User: The target is the ribosome maturation factor RimP from Chitinophagaceae. How does this 69-residue minibinder sit on it?

Target: MVNETIKAVESLVQTLLAGDQGYFLVDIRIKPTNNVKVYIDGDQGISIEKCVQINRALYKRLEESGLFPTGDFSLEVSSPGLDEPLKLLRQYRKNIGRQVELVLQDGSKKEGRLLEVSEDGIIVEEVKGKNKKKEVINHTFLFDNIKTTKIQVVF

Starting binder: QKGKVSWEKFEKAFKEAGLPVNEDKFESYKSKFKGKKLNAKEVIKVLKEISIYGSKDAFLDLIAKLKNQ

The predicted pose of the binder on its target:
Amino acid sequence: MVNETIKAVESLVQTLLAGDQGYFLVDIRIKPTNNVKVYIDGDQGISIEKCVQINRALYKRLEESGLFPTGDFSLEVSSPGLDEPLKLLRQYRKNIGRQVELVLQDGSKKEGRLLEVSEDGIIVEEVKGKNKKKEVINHTFLFDNIKTTKIQVVF
Amino acid sequence: QKGKVSWEKFEKAFKEAGLPVNEDKFESYKSKFKGKKLNAKEVIKVLKEISIYGSKDAFLDLIAKLKNQ
């Protein structure tokens, strides 16, 4: 039942985004009671105004669809939060150049700057040492060996 | 102090970004952090709680401005 509802919401979102090729669906979550959360991202970013625009359009489609026959639902459209793992290749690509933290399948943690993204994995730049003793080391991580990748905020 | 940003720098950058704000939560965090510094985890928590609409890209742009100050 919940899977069928998520698939139906996904179909509506994909139809809505068909004319906005630079934007893509990341995830859909439905919380009690009928709290629909839709996460959208963009290749060039996504503004608050765009999220509001999508929310308004999607809300109308949800009402018309009859997916929530009591009409008792809420809709939140937003970009994934900073603490959410990257899920899609498009998300990795838009974040090339940013600091990331990896948790590998063996539980170990790695960090560095995201340099390259391919279909099979990523290359992460690690800088060791300080000043004139700096070493730059490039590491290749296959997606199959990665549990999570998150944007790392560093001041 | 490396790895931290003052509340005053954060407040200035946040207001300049023009992000919609929950005023009650903003004032609560301002009272908590006025005259103090925040680490990255605290900045992320505050942003998530005081912003009415969250945008990952808007938050990352704000954080980049804080790093360059």

Reply: Every structure and effect described here is computed rather than measured. The binder mainly uses helices 3 and 4 and the loop between them. Its V5, A40, V43, I44, I63, L66 and K67 gather around the target's hydrophobic tail, V153 to F155, while I44, K56, F59 and L60 surround target L82. Binder K48 and D57 form salt bridges with target D83 and K94, respectively.

User: With that as the parent, what does K56Q do?

Reply: Computed binding goes up. This helix 4 residue keeps its backbone hydrogen bond to target S79 and its contact with L82, and now also touches I151 and hydrogen-bonds to K94. A neutral amide plausibly suits that target lysine better than another lysine does. This variant becomes the parent.

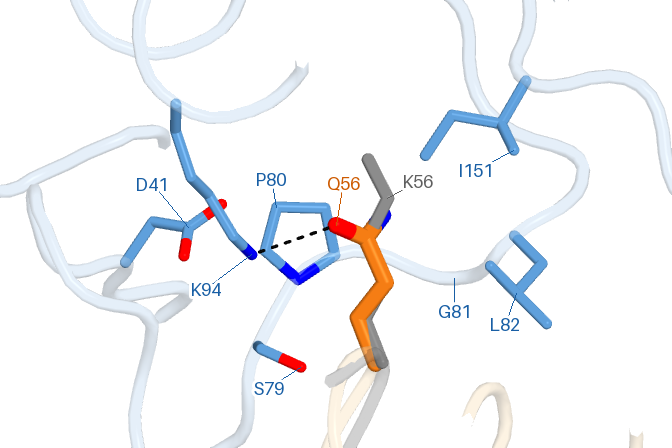
K56Q is shown near target S79, L82, K94 and I151, with the old side chain gray, the new one orange and target residues blue. Each close-up shows one of several predicted models, with close polar atoms joined by dashes; the text counts only contacts that most of the models share.

User: What about K67W?

Reply: Predicted affinity decreases, so K67 stays. In helix 4, the lysine lies against target V154 and F155 and hydrogen-bonds to the V154 backbone. Tryptophan keeps only the F155 contact, and binder V5, A40 and Q56 lose packing too, suggesting that the bulky ring disturbs the fit.

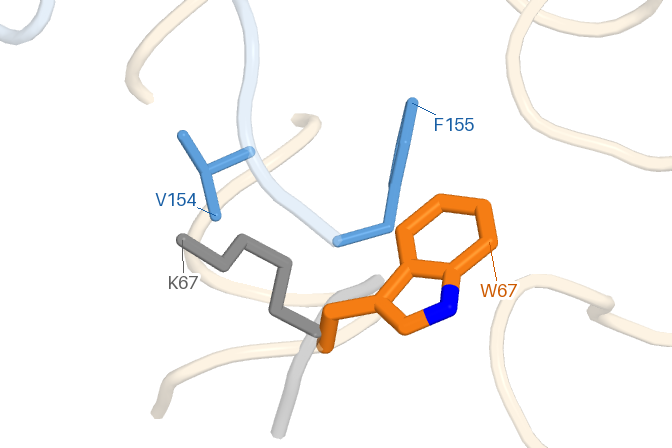
K67W is shown beside target V154 and F155.

User: And S55F/Q56R/F59E?

Reply: The modelled interaction gets stronger. Loop residue F55 trades a hydrogen bond to target I46 for packing against I48, C51 and S78. R56 gives up target K94 and I151 but forms a salt bridge with D41 and hydrogen bonds with the backbone of P80, G81 and E84. E59 bonds to the backbone of target L82, a residue the phenylalanine only grazed. All three carry forward, though their contributions cannot be separated.

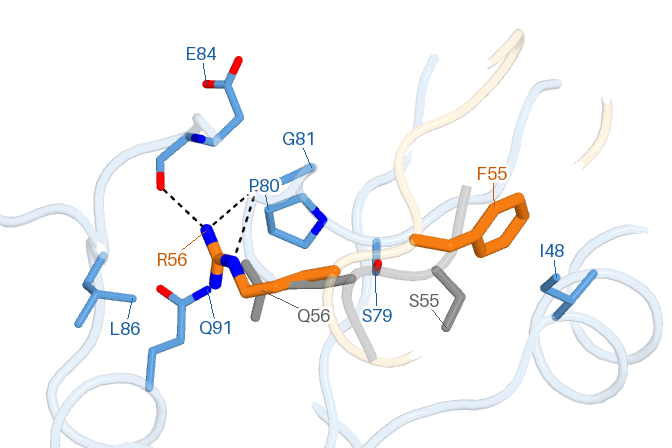
Q56R and S55F are shown with target I48, S79, P80, G81 and E84.

User: How does G3N/A40K/E59N/K67D fare?

Reply: Computed binding goes down sharply. N59 and D67 lose the hydrogen bonds to the backbone of target L82 and V154, K40 in helix 3 loses target V153, and loop residue N3 makes no lasting contact. Losing two backbone anchors may matter, but no mutation is isolated.

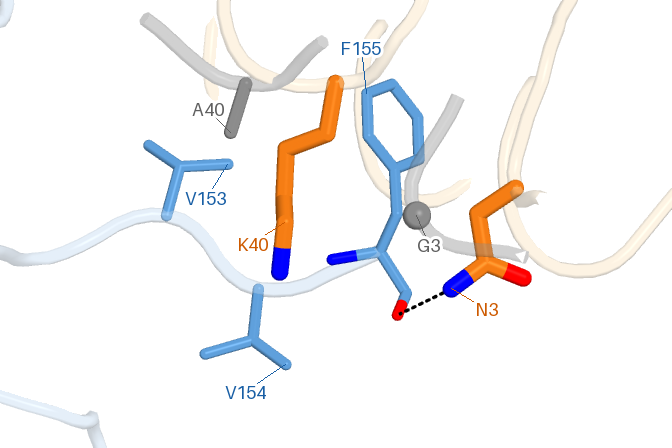
A40K and G3N are shown with target V153 to F155.

User: What happens with A58M?

Reply: Predicted affinity is essentially unchanged, and the parent stays. The longer helix 4 side chain reaches target I48, as does binder P20, but R56 loses its bond to target S79 and L60 leaves target I151. The gains and losses may cancel.

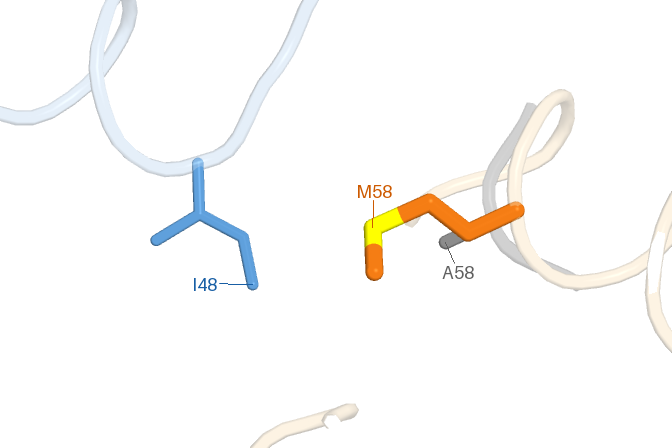
A58M is shown next to target I48.

User: What about K4L/L19V/L38K/K67L?

Reply: This variant is predicted to bind far worse. It cannot be placed reliably on the target, so its contacts offer no explanation. In the parent, the three loop residues only brush the target, while K67 donates a hydrogen bond that a leucine side chain cannot.

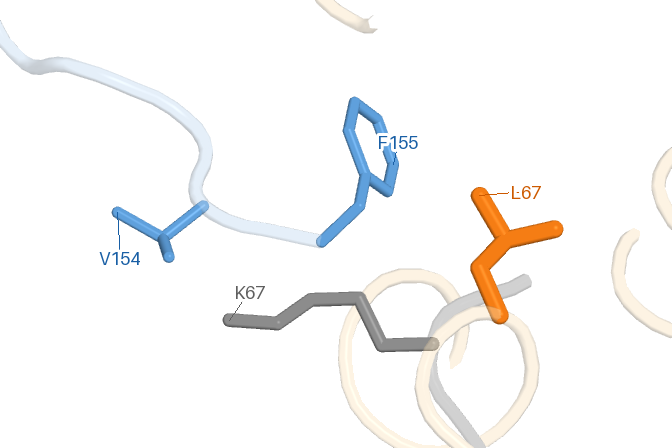
K67L is shown with target V154 and F155.

User: And L19K/D57L/E59K?

Reply: Predicted affinity decreases steeply, again with no dependable binding position. The parent's L19 is peripheral, but D57 pairs with target K94 and bonds to the I46 backbone, and E59 bonds to the target's L82 backbone. Removing both carboxylates while adding two positive charges plausibly undoes that network.

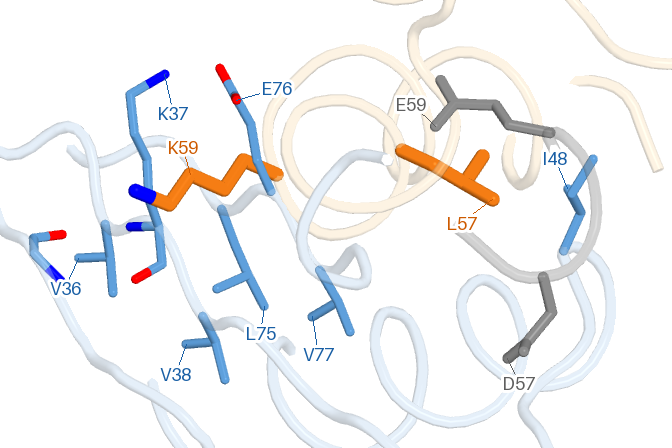
D57L and E59K are shown with the variant laid onto the parent's pose, alongside target R29, K37, I48 and E76.

User: What does F33Y/N39T/I44V/L62I do?

Reply: It is predicted to bind better and becomes the parent. V44 in helix 3 touches target D83 and V153 just as isoleucine did, T39 still only skims target F155, and positions 33 and 62 remain off the interface. Binder L19 gains packing against target I48, but the contacts do not reveal which mutation helps.

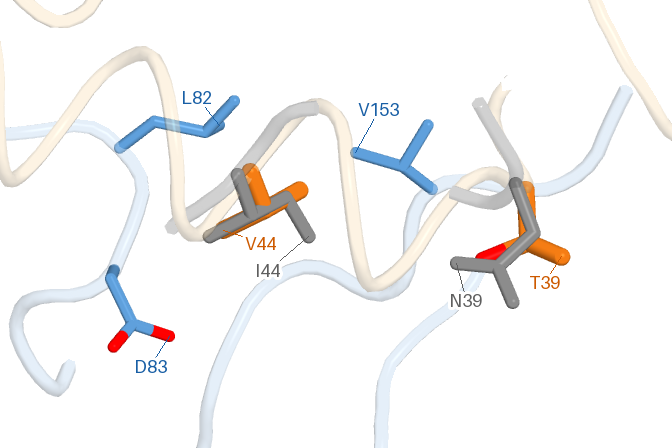
I44V and N39T are shown with target L82, D83 and V153.

User: How about A40L/Y53H/R56M?

Reply: The modelled interaction gets much weaker. M56 keeps its main-chain bonds but loses arginine's salt bridge to target D41 and its hydrogen bonds to G81 and E84, a likely cost. L40 loses target V153, and binder V5 and V43 come away from F155. A new hydrogen bond from loop residue H53 to target E76 does not rescue the combination.

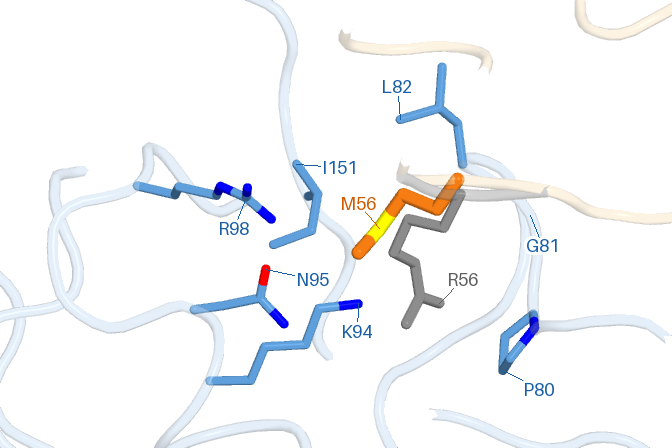
R56M is shown among target P80, G81, L82 and I151.

User: What does K48Q do alone?

Reply: Computed binding goes down. Glutamine still reaches from helix 3 to target D83, but a neutral hydrogen bond replaces the salt bridge, and binder V44 loses its D83 contact. The positive charge appears useful here, and K48 is retained.

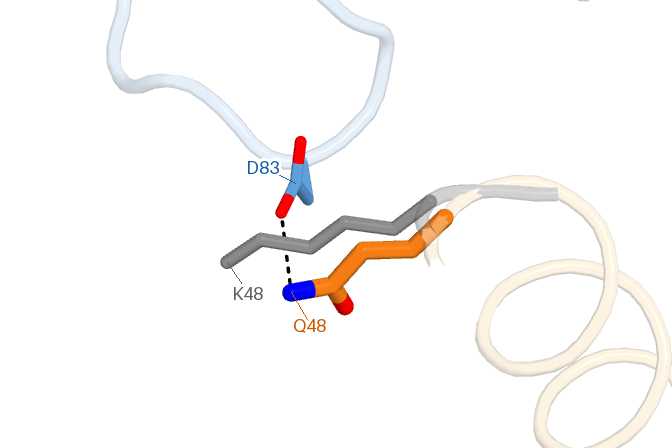
K48Q is shown beside target D83.

User: And D57P?

Reply: The variant is predicted to bind worse. Proline rests against target S79, giving up the K94 salt bridge, the I46 hydrogen bond and the G45 contact. Binder G54 also loses its bonds to S79, although F55 packs more widely. Aspartate's polar links seem worth having despite the like charge of target D41 nearby.

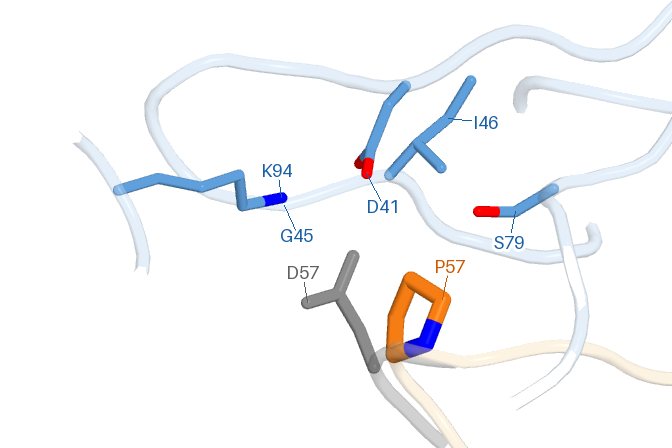
D57P is shown with target D41, G45, I46, S79 and K94.

User: What comes of G54P/R56S/E59F?

Reply: There is a large decrease in predicted affinity. Proline has no amide hydrogen, which fits the loss of the loop's backbone-to-backbone bond with target S79. S56 bonds to target S79 and P80 but no longer reaches D41 or E84, and F59 cannot bond to the L82 backbone. Any of these losses could contribute.

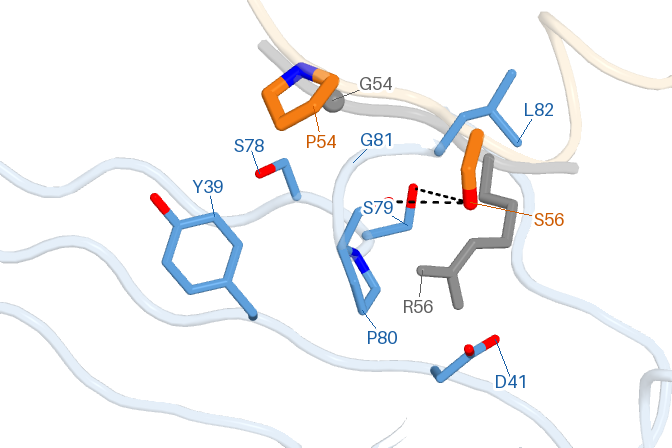
R56S and G54P are shown with target D41 and S78 to L82.

User: What about L38I/A40G/G54N?

Reply: Computed binding holds about level, so the parent is kept. Loop residue 38 stays marginal, G40 largely withdraws from target V153 and F155, and binder V44 gains target L82. N54 preserves the backbone-to-backbone bond with target S79 and exchanges a second S79 bond for contact with G81.

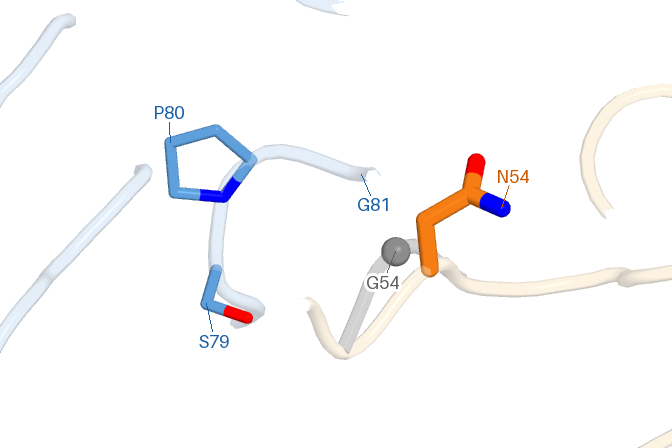
G54N is shown near target S79, P80 and G81.

User: And L38Y/D57L/E59Q?

Reply: The modelled interaction gets far weaker. Y38 has no stable target contact, and Q59 keeps the bond to target L82. L57 still touches target G45 but loses K94 and I46, making it the likeliest cause, in line with D57P, though it is not isolated here.

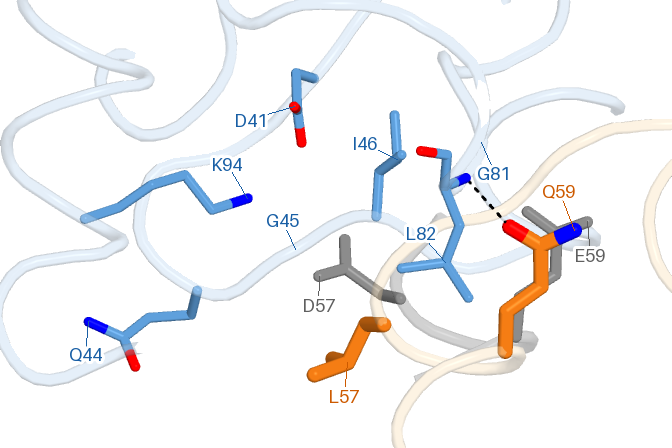
D57L and E59Q are shown with target G45, I46, L82 and K94.

User: What does F55N do?

Reply: Predicted affinity stays about the same, and F55 remains. Asparagine gives up packing against target I48, C51 and S78 but hydrogen-bonds to the I46 backbone, as the starting serine did. This loop position apparently accepts either kind of interaction.

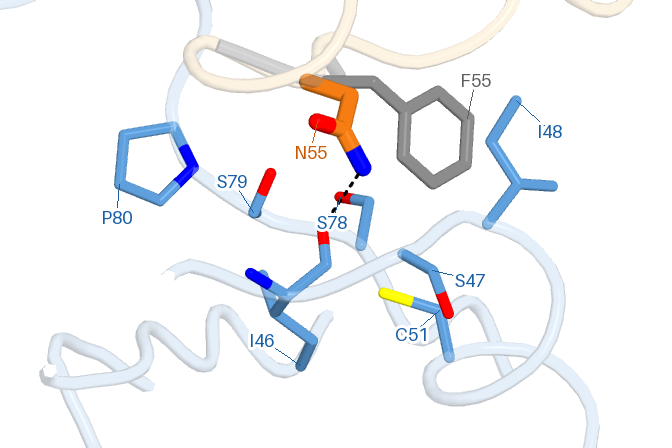
F55N is shown with target I46, I48, C51 and S78.

User: How does G3I/F55M/L66R fare?

Reply: It is predicted to bind much worse. I3 gains contact with target F155, and M55 spreads onto target I46, S47 and S79. However, R66 in helix 4 loses leucine's contact with F155, and binder G54 loses both S79 bonds. A charge may be ill suited to the hydrophobic cluster around the target's tail, though the other mutations could share the blame.

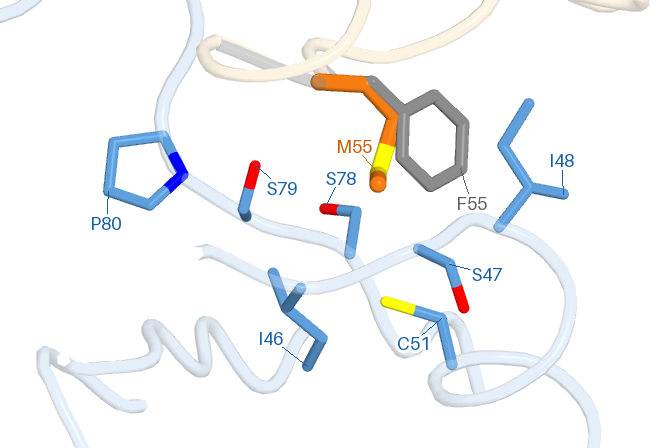
F55M is shown with target I46 to I48, C51, S78 and S79.

User: And A40G by itself?

Reply: Computed binding goes up, and the mutation is kept. Alanine sits against target V153 and F155, whereas glycine hardly reaches them, so direct contacts do not explain the gain. Removing the methyl group may let helix 3 settle differently, although no benefit appears when L38I/G54N accompanies it.

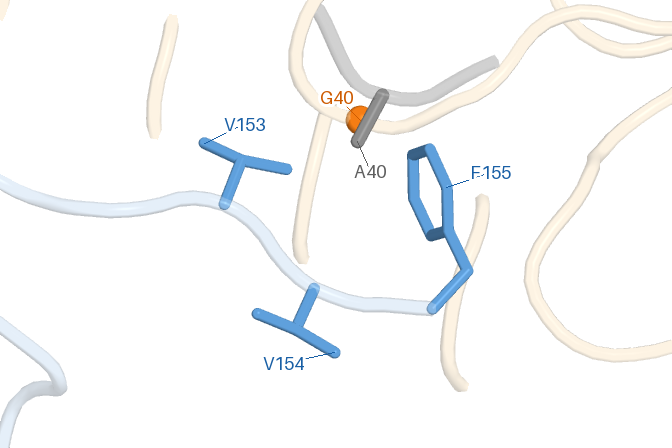
A40G is shown beside target V153, V154 and F155.

User: Which design is best overall?

Reply: The A40G variant is, with a confidently modelled interface and far higher predicted affinity than the start. It carries F33Y/N39T/A40G/I44V/S55F/K56R/F59E/L62I.

Final binder: QKGKVSWEKFEKAFKEAGLPVNEDKFESYKSKYKGKKLTGKEVVKVLKEISIYGFRDAELDIIAKLKNQ

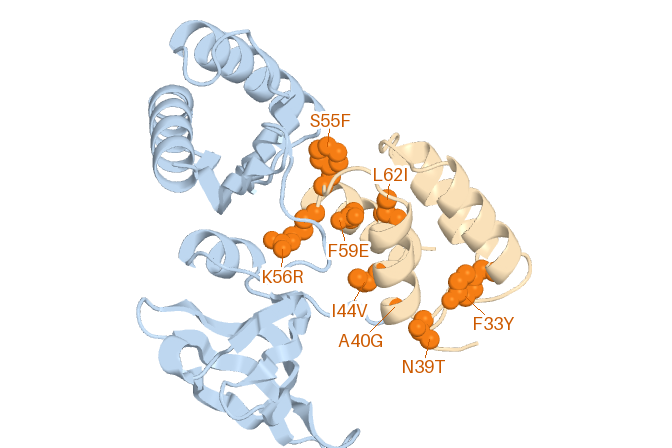
The whole final complex is shown with the target pale blue, the binder pale orange and side chains that differ from the start as orange spheres.

User: What does this target want from a binder?

Reply: The predictions favor a polar network along the target's S79 to E84 loop. Binder R56 reaches that backbone and target D41, E59 bonds to the L82 backbone, and position 54 offers a main-chain bond to S79. Binder D57 and K48 supply charges opposite target K94 and D83, each supported by a single mutation. Beside this network, hydrophobic binder residues V5, V43, V44, L60, I63 and L66 cover target L82, V153 and F155.

Glycine is favored at binder position 40 and lysine at 67, while 55 takes phenylalanine or asparagine and 58 tolerates methionine. The predictions argue against neutralizing 48 or 57 and against tryptophan at 67. Bulk at 40, proline at 54, methionine or serine at 56 and arginine at 66 also look unfavorable, though that evidence comes only from combined mutations.